The target is a DNA polymerase III subunit chi family protein from Sutterellaceae.

Target sequence: MIQNIDYDKISVMSDLAFHTGVENRFKYACLAMRKAQRLNMSACVLLETDDELRRFDNMLWAFEPTSFIPHGRPNTPDMQRGGVALSTHAADLPGAELLVLLTHGAPIDTKALMERFPKIIDIVGRDDPELTEGRHRYVAYKRQGIEPTVVKRG

Starting minibinder: SEEEEKRAHVEEKLRLIERSVASLKEALEDDATEEEKALMEKLIALYEEYKATVESGDIDFEKAERLEKQIDAIIDDLWDRVYAKSNQ

Folding the sequences together gives this model.
Amino acid sequence: MIQNIDYDKISVMSDLAFHTGVENRFKYACLAMRKAQRLNMSACVLLETDDELRRFDNMLWAFEPTSFIPHGRPNTPDMQRGGVALSTHAADLPGAELLVLLTHGAPIDTKALMERFPKIIDIVGRDDPELTEGRHRYVAYKRQGIEPTVVKRG
Amino acid sequence: SEEEEKRAHVEEKLRLIERSVASLKEALEDDATEEEKALMEKLIALYEEYKATVESGDIDFEKAERLEKQIDAIIDDLWDRVYAKSNQ
Repeated sequence: MIQNIDYDKISVMSDLAFHTGVENRFKYACLAMRKAQRLNMSACVLLETDDELRRFDNMLWAFEPTSFIPHGRPNTPDMQRGGVALSTHAADLPGAELLVLLTHGAPIDTKALMERFPKIIDIVGRDDPELTEGRHRYVAYKRQGIEPTVVKRG
Repeated sequence: SEEEEKRAHVEEKLRLIERSVASLKEALEDDATEEEKALMEKLIALYEEYKATVESGDIDFEKAERLEKQIDAIIDDLWDRVYAKSNQ
């Protein structure tokens, strides 16, 4: 009897980590970008609006005086030598090992993002409206057949 | 005014509670334990009482505050339970 190869054991499953109890989503995302840089991991951030992207961009630039994290929008001079790609449109993001979600609602096709990014982090603020929004995203992930790994931070 | 601020607060809180009840119903749809079902029943009863309080012509803000605390505690407990299932 020829032994069947279990293709499920060969498959690499993407991980969506759902971090709850976070005091400040943007600051937490900056910490994640610093960790990714330290680990030599490529990273992207998806934001909801251009105004929020500009706010995050400014925060990441100023995050630590002695730790410079290269970043910018895709296909701009700021990104010629690499760095963290920031966009409000998932289609514009390059491939990377890590995606951090700073959207309000769940992306329409989160499963497609999990195929593109081995690790996805969603961040849930501890106070409303971010708290309720994050809980709603959790339900949306489950509706898509995704089982997030919950990490309690606060 | 203080009265206008209190009214705006309870109206916004009612909307947040409504969304929370709907989300929890969906999150627990297929796998609620007996204890979770009991908590959901209590939450729905408190939500209905809160809604009636907010929609009255003469809002009892002390009652609304007491209900909010009970409602928030149950919502948070239920989400802790929902999240615990995800890590199993």

All structures and binding outcomes here come from computation, and none has been measured.

In the first trial, introducing Y83L+S86T into the starting design is predicted to lower binding. On binder helix 3, Tyr83 packs against target Phe18, Thr20, Tyr138 and Val150, whereas the shorter leucine reaches only Tyr138 and Val150. Binder Thr86 keeps the serine's hydrogen bond to target Tyr138 but loses that to the Pro148 backbone. Either loss could contribute, and the starting design remains the current lead.

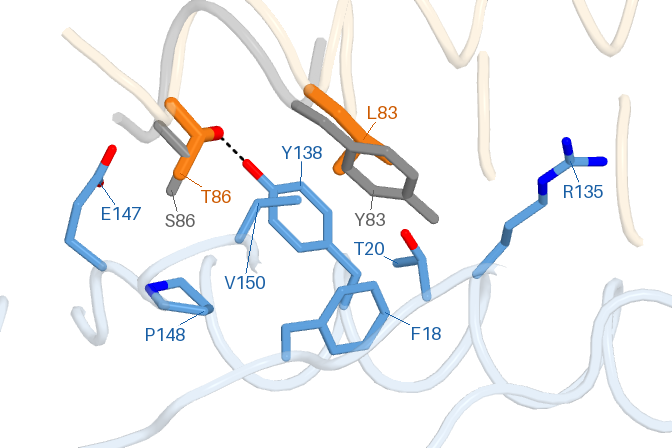
Y83L+S86T near target Phe18, Tyr138, Pro148 and Val150, with old side chains gray, new ones orange and target residues blue. Only one of the repeated predictions is pictured each time, with dashes for its possible hydrogen bonds; the text counts only contacts that most of the models share.

Engineered into the current lead, L16F+Y83S greatly loosens predicted binding, leaving no reliable model of the complex. Leu16, on binder helix 1, had packed against target Asp128 and Thr132. Phenylalanine adds bulk there, while serine is probably too small to cover the surface beneath binder Tyr83.

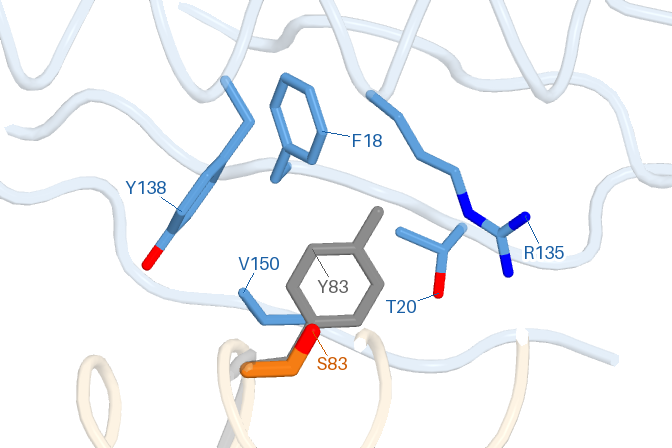
Y83S with target Phe18, Thr20, Tyr138 and Val150.

It would seem that R19Y+A27G leaves predicted affinity about where it was. Binder Tyr19 keeps the arginine's contact with target Thr132 and adds packing and a hydrogen bond to His136. Binder position 27 only grazes target Val139 either way, and binder Trp79 loses contact with target Tyr138. Gains and losses may cancel, and neither mutation is kept.

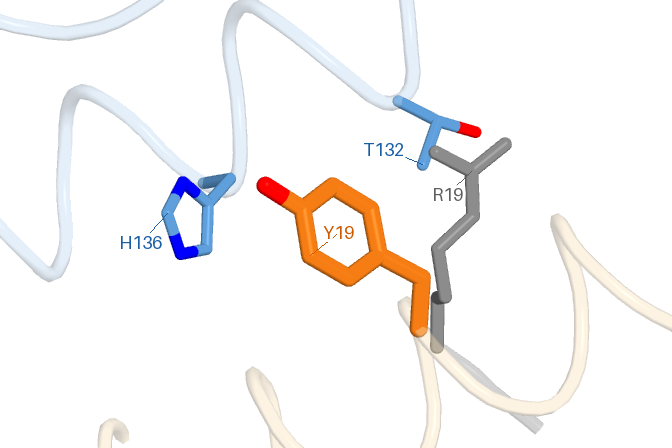
R19Y with target Thr132 and His136.

Benchmarked against the current lead, Y83M+S86M ranks far lower for predicted binding and cannot be placed with confidence. The flexible methionines offer neither the flat ring of binder Tyr83 nor the hydroxyl of binder Ser86, both of which met target Tyr138.

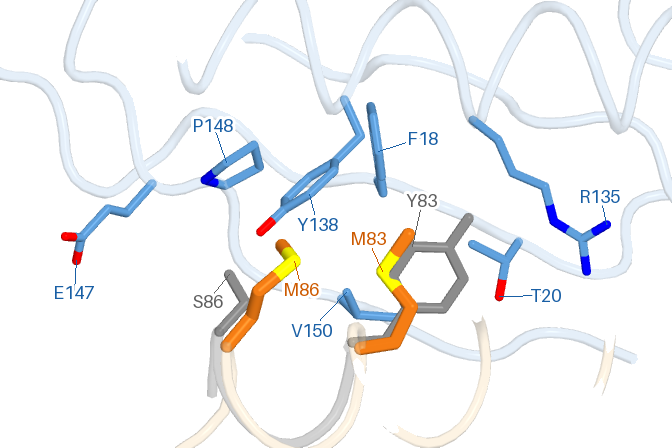
Y83M+S86M with target Phe18, Tyr138, Pro148 and Val150.

The L16F+Y83F variant loses predicted affinity. Binder Phe16 touches target Thr132 but no longer Asp128, and binder Phe83 keeps the tyrosine's contacts except target Thr20. The hydrogen bond from binder Ser86 to the target backbone also disappears. The tyrosine hydroxyl may provide useful reach, although its removal is not tested alone.

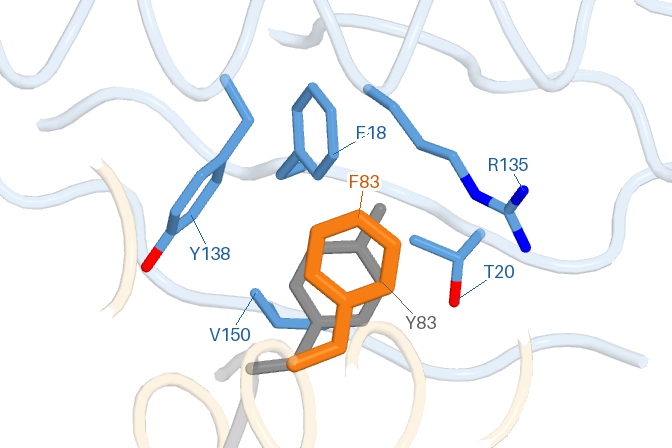
Y83F with target Phe18, Thr20, Tyr138 and Val150.

Introducing E26P+D76L is expected to lower binding sharply, and the binder's position becomes uncertain. The mutations remove salt bridges from binder Glu26 to target Arg143 and from binder Asp76 to target Arg135. Proline, lacking a backbone amide hydrogen, may also distort helix 1.

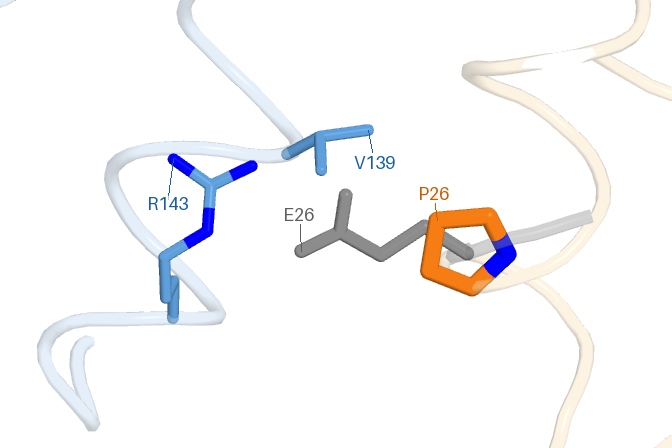
E26P, laid onto the earlier design's pose, with target Val139 and Arg143.

Engineered into the current lead, R19L+E65K tightens predicted binding, and this variant becomes the lead. Binder Leu19 only brushes target Thr132, where arginine had packed, and position 65 on binder helix 3 makes no lasting contact before or after. These contacts do not explain the gain.

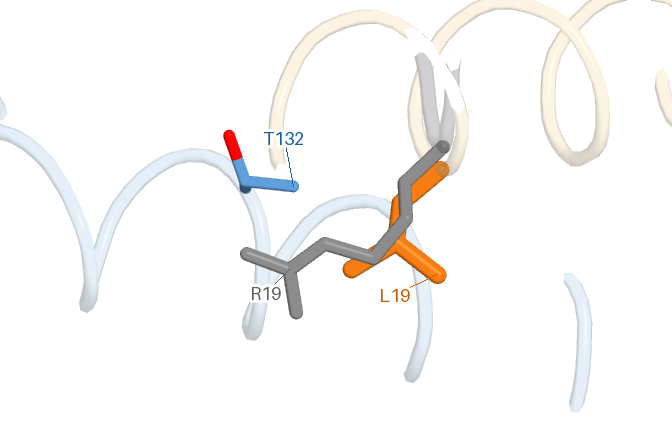
R19L with target Thr132.

It would seem that L16R+K63E leaves predicted affinity much lower. Binder Arg16 gives up the leucine's packing on target Asp128 and Thr132, retaining only a glancing contact with Thr132, and binder Ser86 loses its hydrogen bond to the target backbone. Binder position 63 has no stable contact. Despite the nearby acid, position 16 may need compact nonpolar packing more than positive charge.

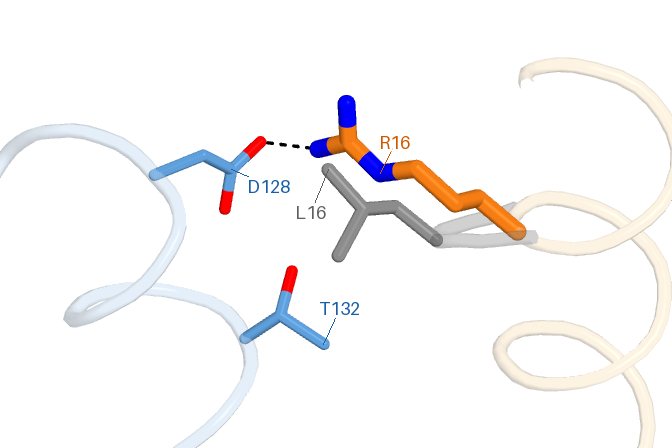
L16R with target Asp128 and Thr132.

Benchmarked against the current lead, K63E+W79F ranks higher for predicted binding and replaces it. In the previous lead, binder Trp79 covered target Arg135, Tyr138 and Val139, while the smaller phenylalanine packs only on Arg135. Binder Ser86 and Asn87 lose hydrogen bonds to the target backbone, and Glu63 makes no steady contact. The improvement is not evident from the contacts.

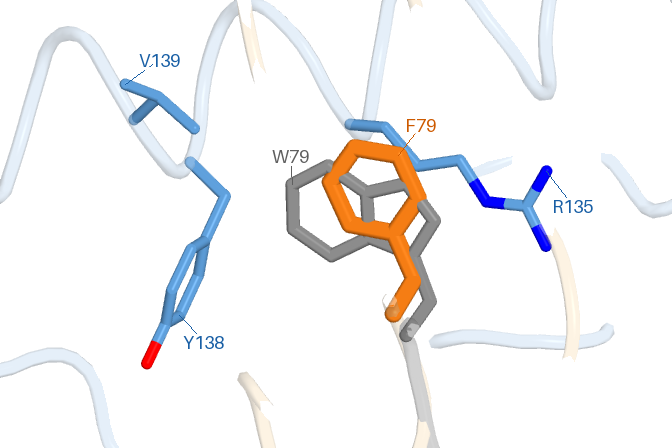
W79F with target Arg135, Tyr138 and Val139.

The I75V+F79M variant roughly keeps its predicted affinity and is not adopted. On helix 3, binder Met79 packs on target Arg135 as phenylalanine did, and Val75, like isoleucine, scarcely reaches it. Binder Ser86 gains a hydrogen bond to target Lys142. A ring thus appears dispensable for lying against the arginine's hydrocarbon stem.

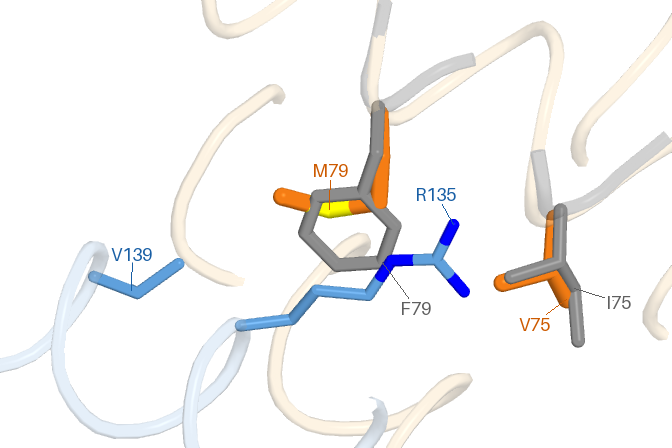
I75V+F79M with target Arg135 and Val139.

Introducing S20Q+Y83D is predicted to lower binding severely, with no dependable binding mode. Binder Ser20 had only skimmed target Thr132. Aspartate at binder position 83 puts a short, charged group where a ring met a largely nonpolar target surface, which is plausibly the greater cost.

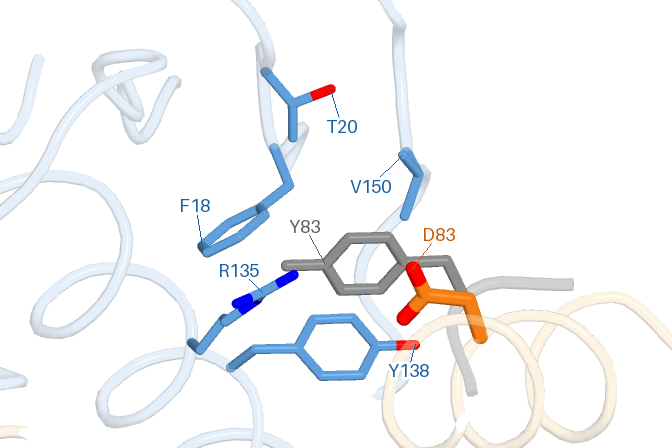
Y83D with target Phe18, Thr20, Tyr138 and Val150.

Engineered into the current lead, L19H+D76V markedly loosens predicted binding. Binder His19 keeps contact with target Thr132 and adds His136, but Val76 cannot form the aspartate's salt bridge and hardly meets target Arg135. Since a ring at binder position 19 was tolerated earlier, the lost charge pair is the likelier cause.

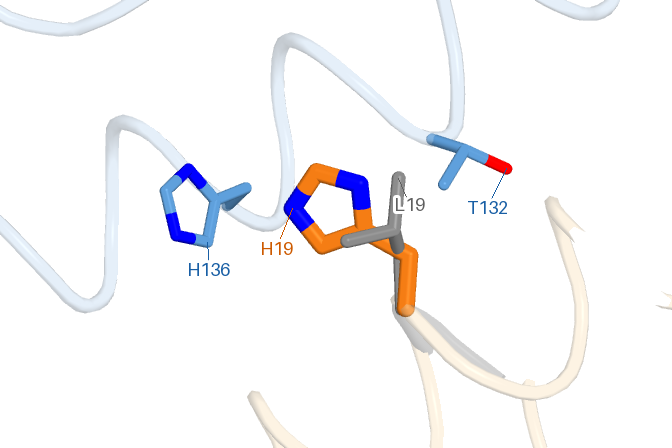
L19H with target Thr132 and His136.

It would seem that F79V+N87H leaves predicted affinity far lower, and the complex is not modelled reliably. Valine at binder position 79 may be too short to cover target Arg135, and its branching suits helices poorly. Histidine replaces binder Asn87, which in this lead only grazes target Val150.

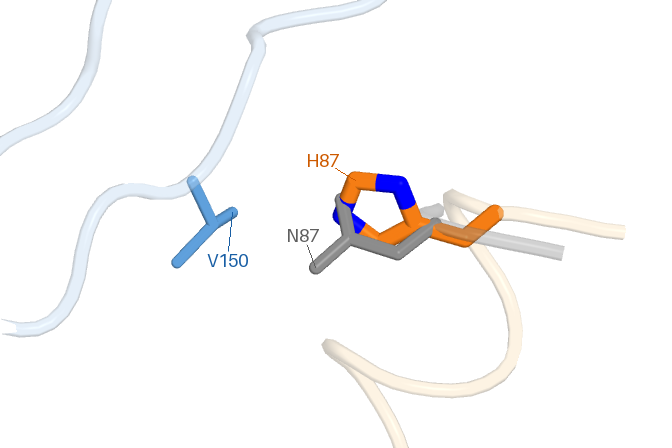
N87H, laid onto the earlier design's pose, with target Val150.

Benchmarked against the current lead, L16F+F79M ranks much lower for predicted binding. Binder Phe16 contacts target Asp128, Pro129 and Thr132 just as leucine does, and Met79 still packs on target Arg135, so the contacts offer no explanation. Because F79M was tolerated alongside I75V, suspicion falls on the bulkier Phe16.

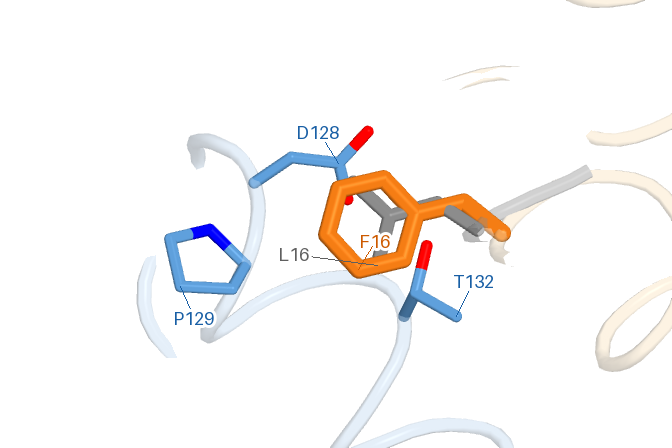
L16F with target Asp128, Pro129 and Thr132.

The S23Y+F79E variant loses much of its predicted affinity and has no well-defined placement. On helix 1, binder Ser23 sat at the edge of target His136 and Val139, where tyrosine may not fit. Glutamate at binder position 79 could in principle pair with target Arg135, but it sacrifices a nonpolar packing surface.

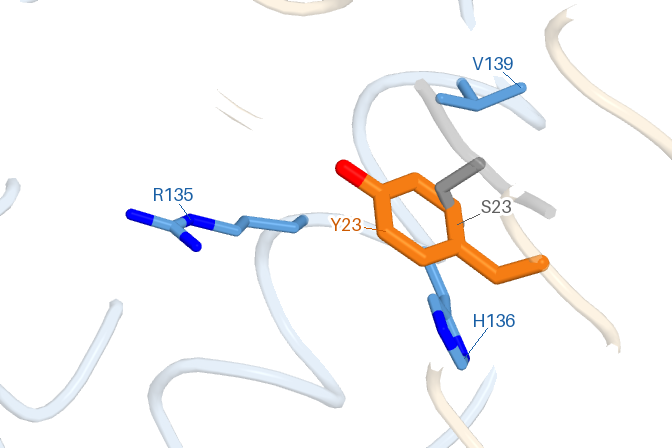
S23Y with target Arg135, His136 and Val139.

Introducing L19E+E26I is expected to lower binding. Binder Glu19 still packs on target Thr132, while Ile26 lies against target Val139 and Arg143 without the glutamate's salt bridge. Binder Ser86 and Asn87 regain their hydrogen bonds to the target backbone, but these apparently do not offset the lost charge pair or the added acid at position 19.

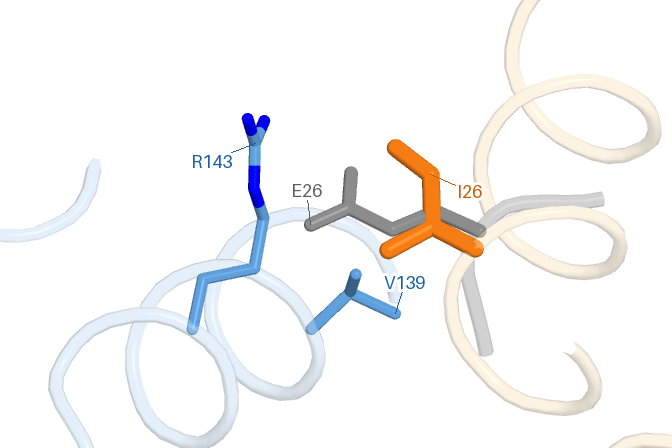
E26I with target Val139 and Arg143.

Engineered into the current lead, S23D+S86G tightens predicted binding, and both mutations are carried forward. Where serine barely reached, binder Asp23 hydrogen bonds to target His136 and packs on His136 and Val139. Binder Gly86 gives up the hydrogen bond to target Tyr138, while binder Asn87 bonds to the target Val150 backbone. The carboxylate may suit the histidine, and glycine may let the helix end settle, but their contributions are not separated.

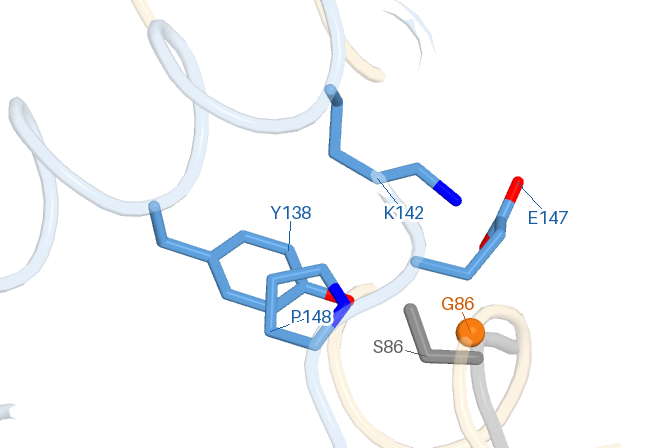
S86G with target Tyr138, Lys142, Glu147 and Pro148.

It would seem that K13N+Y83H leaves predicted affinity far lower, without a trustworthy model of the complex. Asparagine removes the salt bridge from binder Lys13, on helix 1, to target Asp128. Histidine keeps a ring at binder position 83, but one smaller and more polar than tyrosine's.

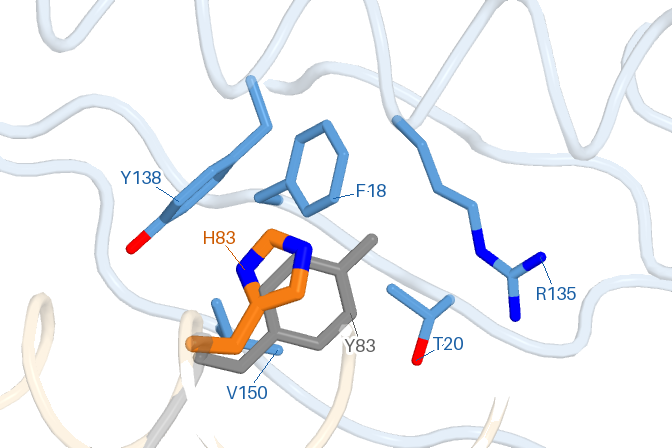
Y83H, laid onto the earlier design's pose, with target Phe18, Thr20, Tyr138 and Val150.

The best design overall carries R19L+S23D+K63E+E65K+W79F+S86G. It is predicted to bind far better than the starting design, through a confidently modelled interface.

Final minibinder: SEEEEKRAHVEEKLRLIELSVADLKEALEDDATEEEKALMEKLIALYEEYKATVESGDIDFEEAKRLEKQIDAIIDDLFDRVYAKGNQ

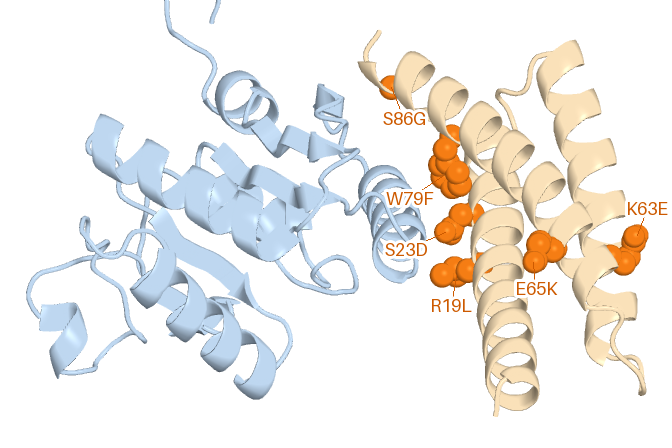
The final complex, with the target pale blue, the binder pale orange and side chains that differ from the start as orange spheres.

The predictions favor a binder that combines nonpolar packing with well-placed charges, although mutations were always paired and individual preferences are inferred. On helix 3, they favor Tyr83 against target Phe18, Thr20, Tyr138 and Val150, an acid at 76 for target Arg135, and phenylalanine or methionine at 79 along that same arginine. Binder Val82 packs on target Tyr138 and Asn87 bonds to the Val150 backbone, while position 86 can do without a side chain.

On helix 1, the favored arrangement places Lys13 by target Asp128, Leu16 on Asp128, Pro129 and Thr132, and Leu19 on Thr132 and His136. Binder Asp23 accepts the role of hydrogen-bond partner to target His136, and Glu26 pairs with target Arg143. The predictions argue against replacing Tyr83, removing the salt bridges, or placing phenylalanine or arginine at 16, tyrosine at 23, or valine or glutamate at 79. Additional contacts alone do not ensure higher predicted affinity.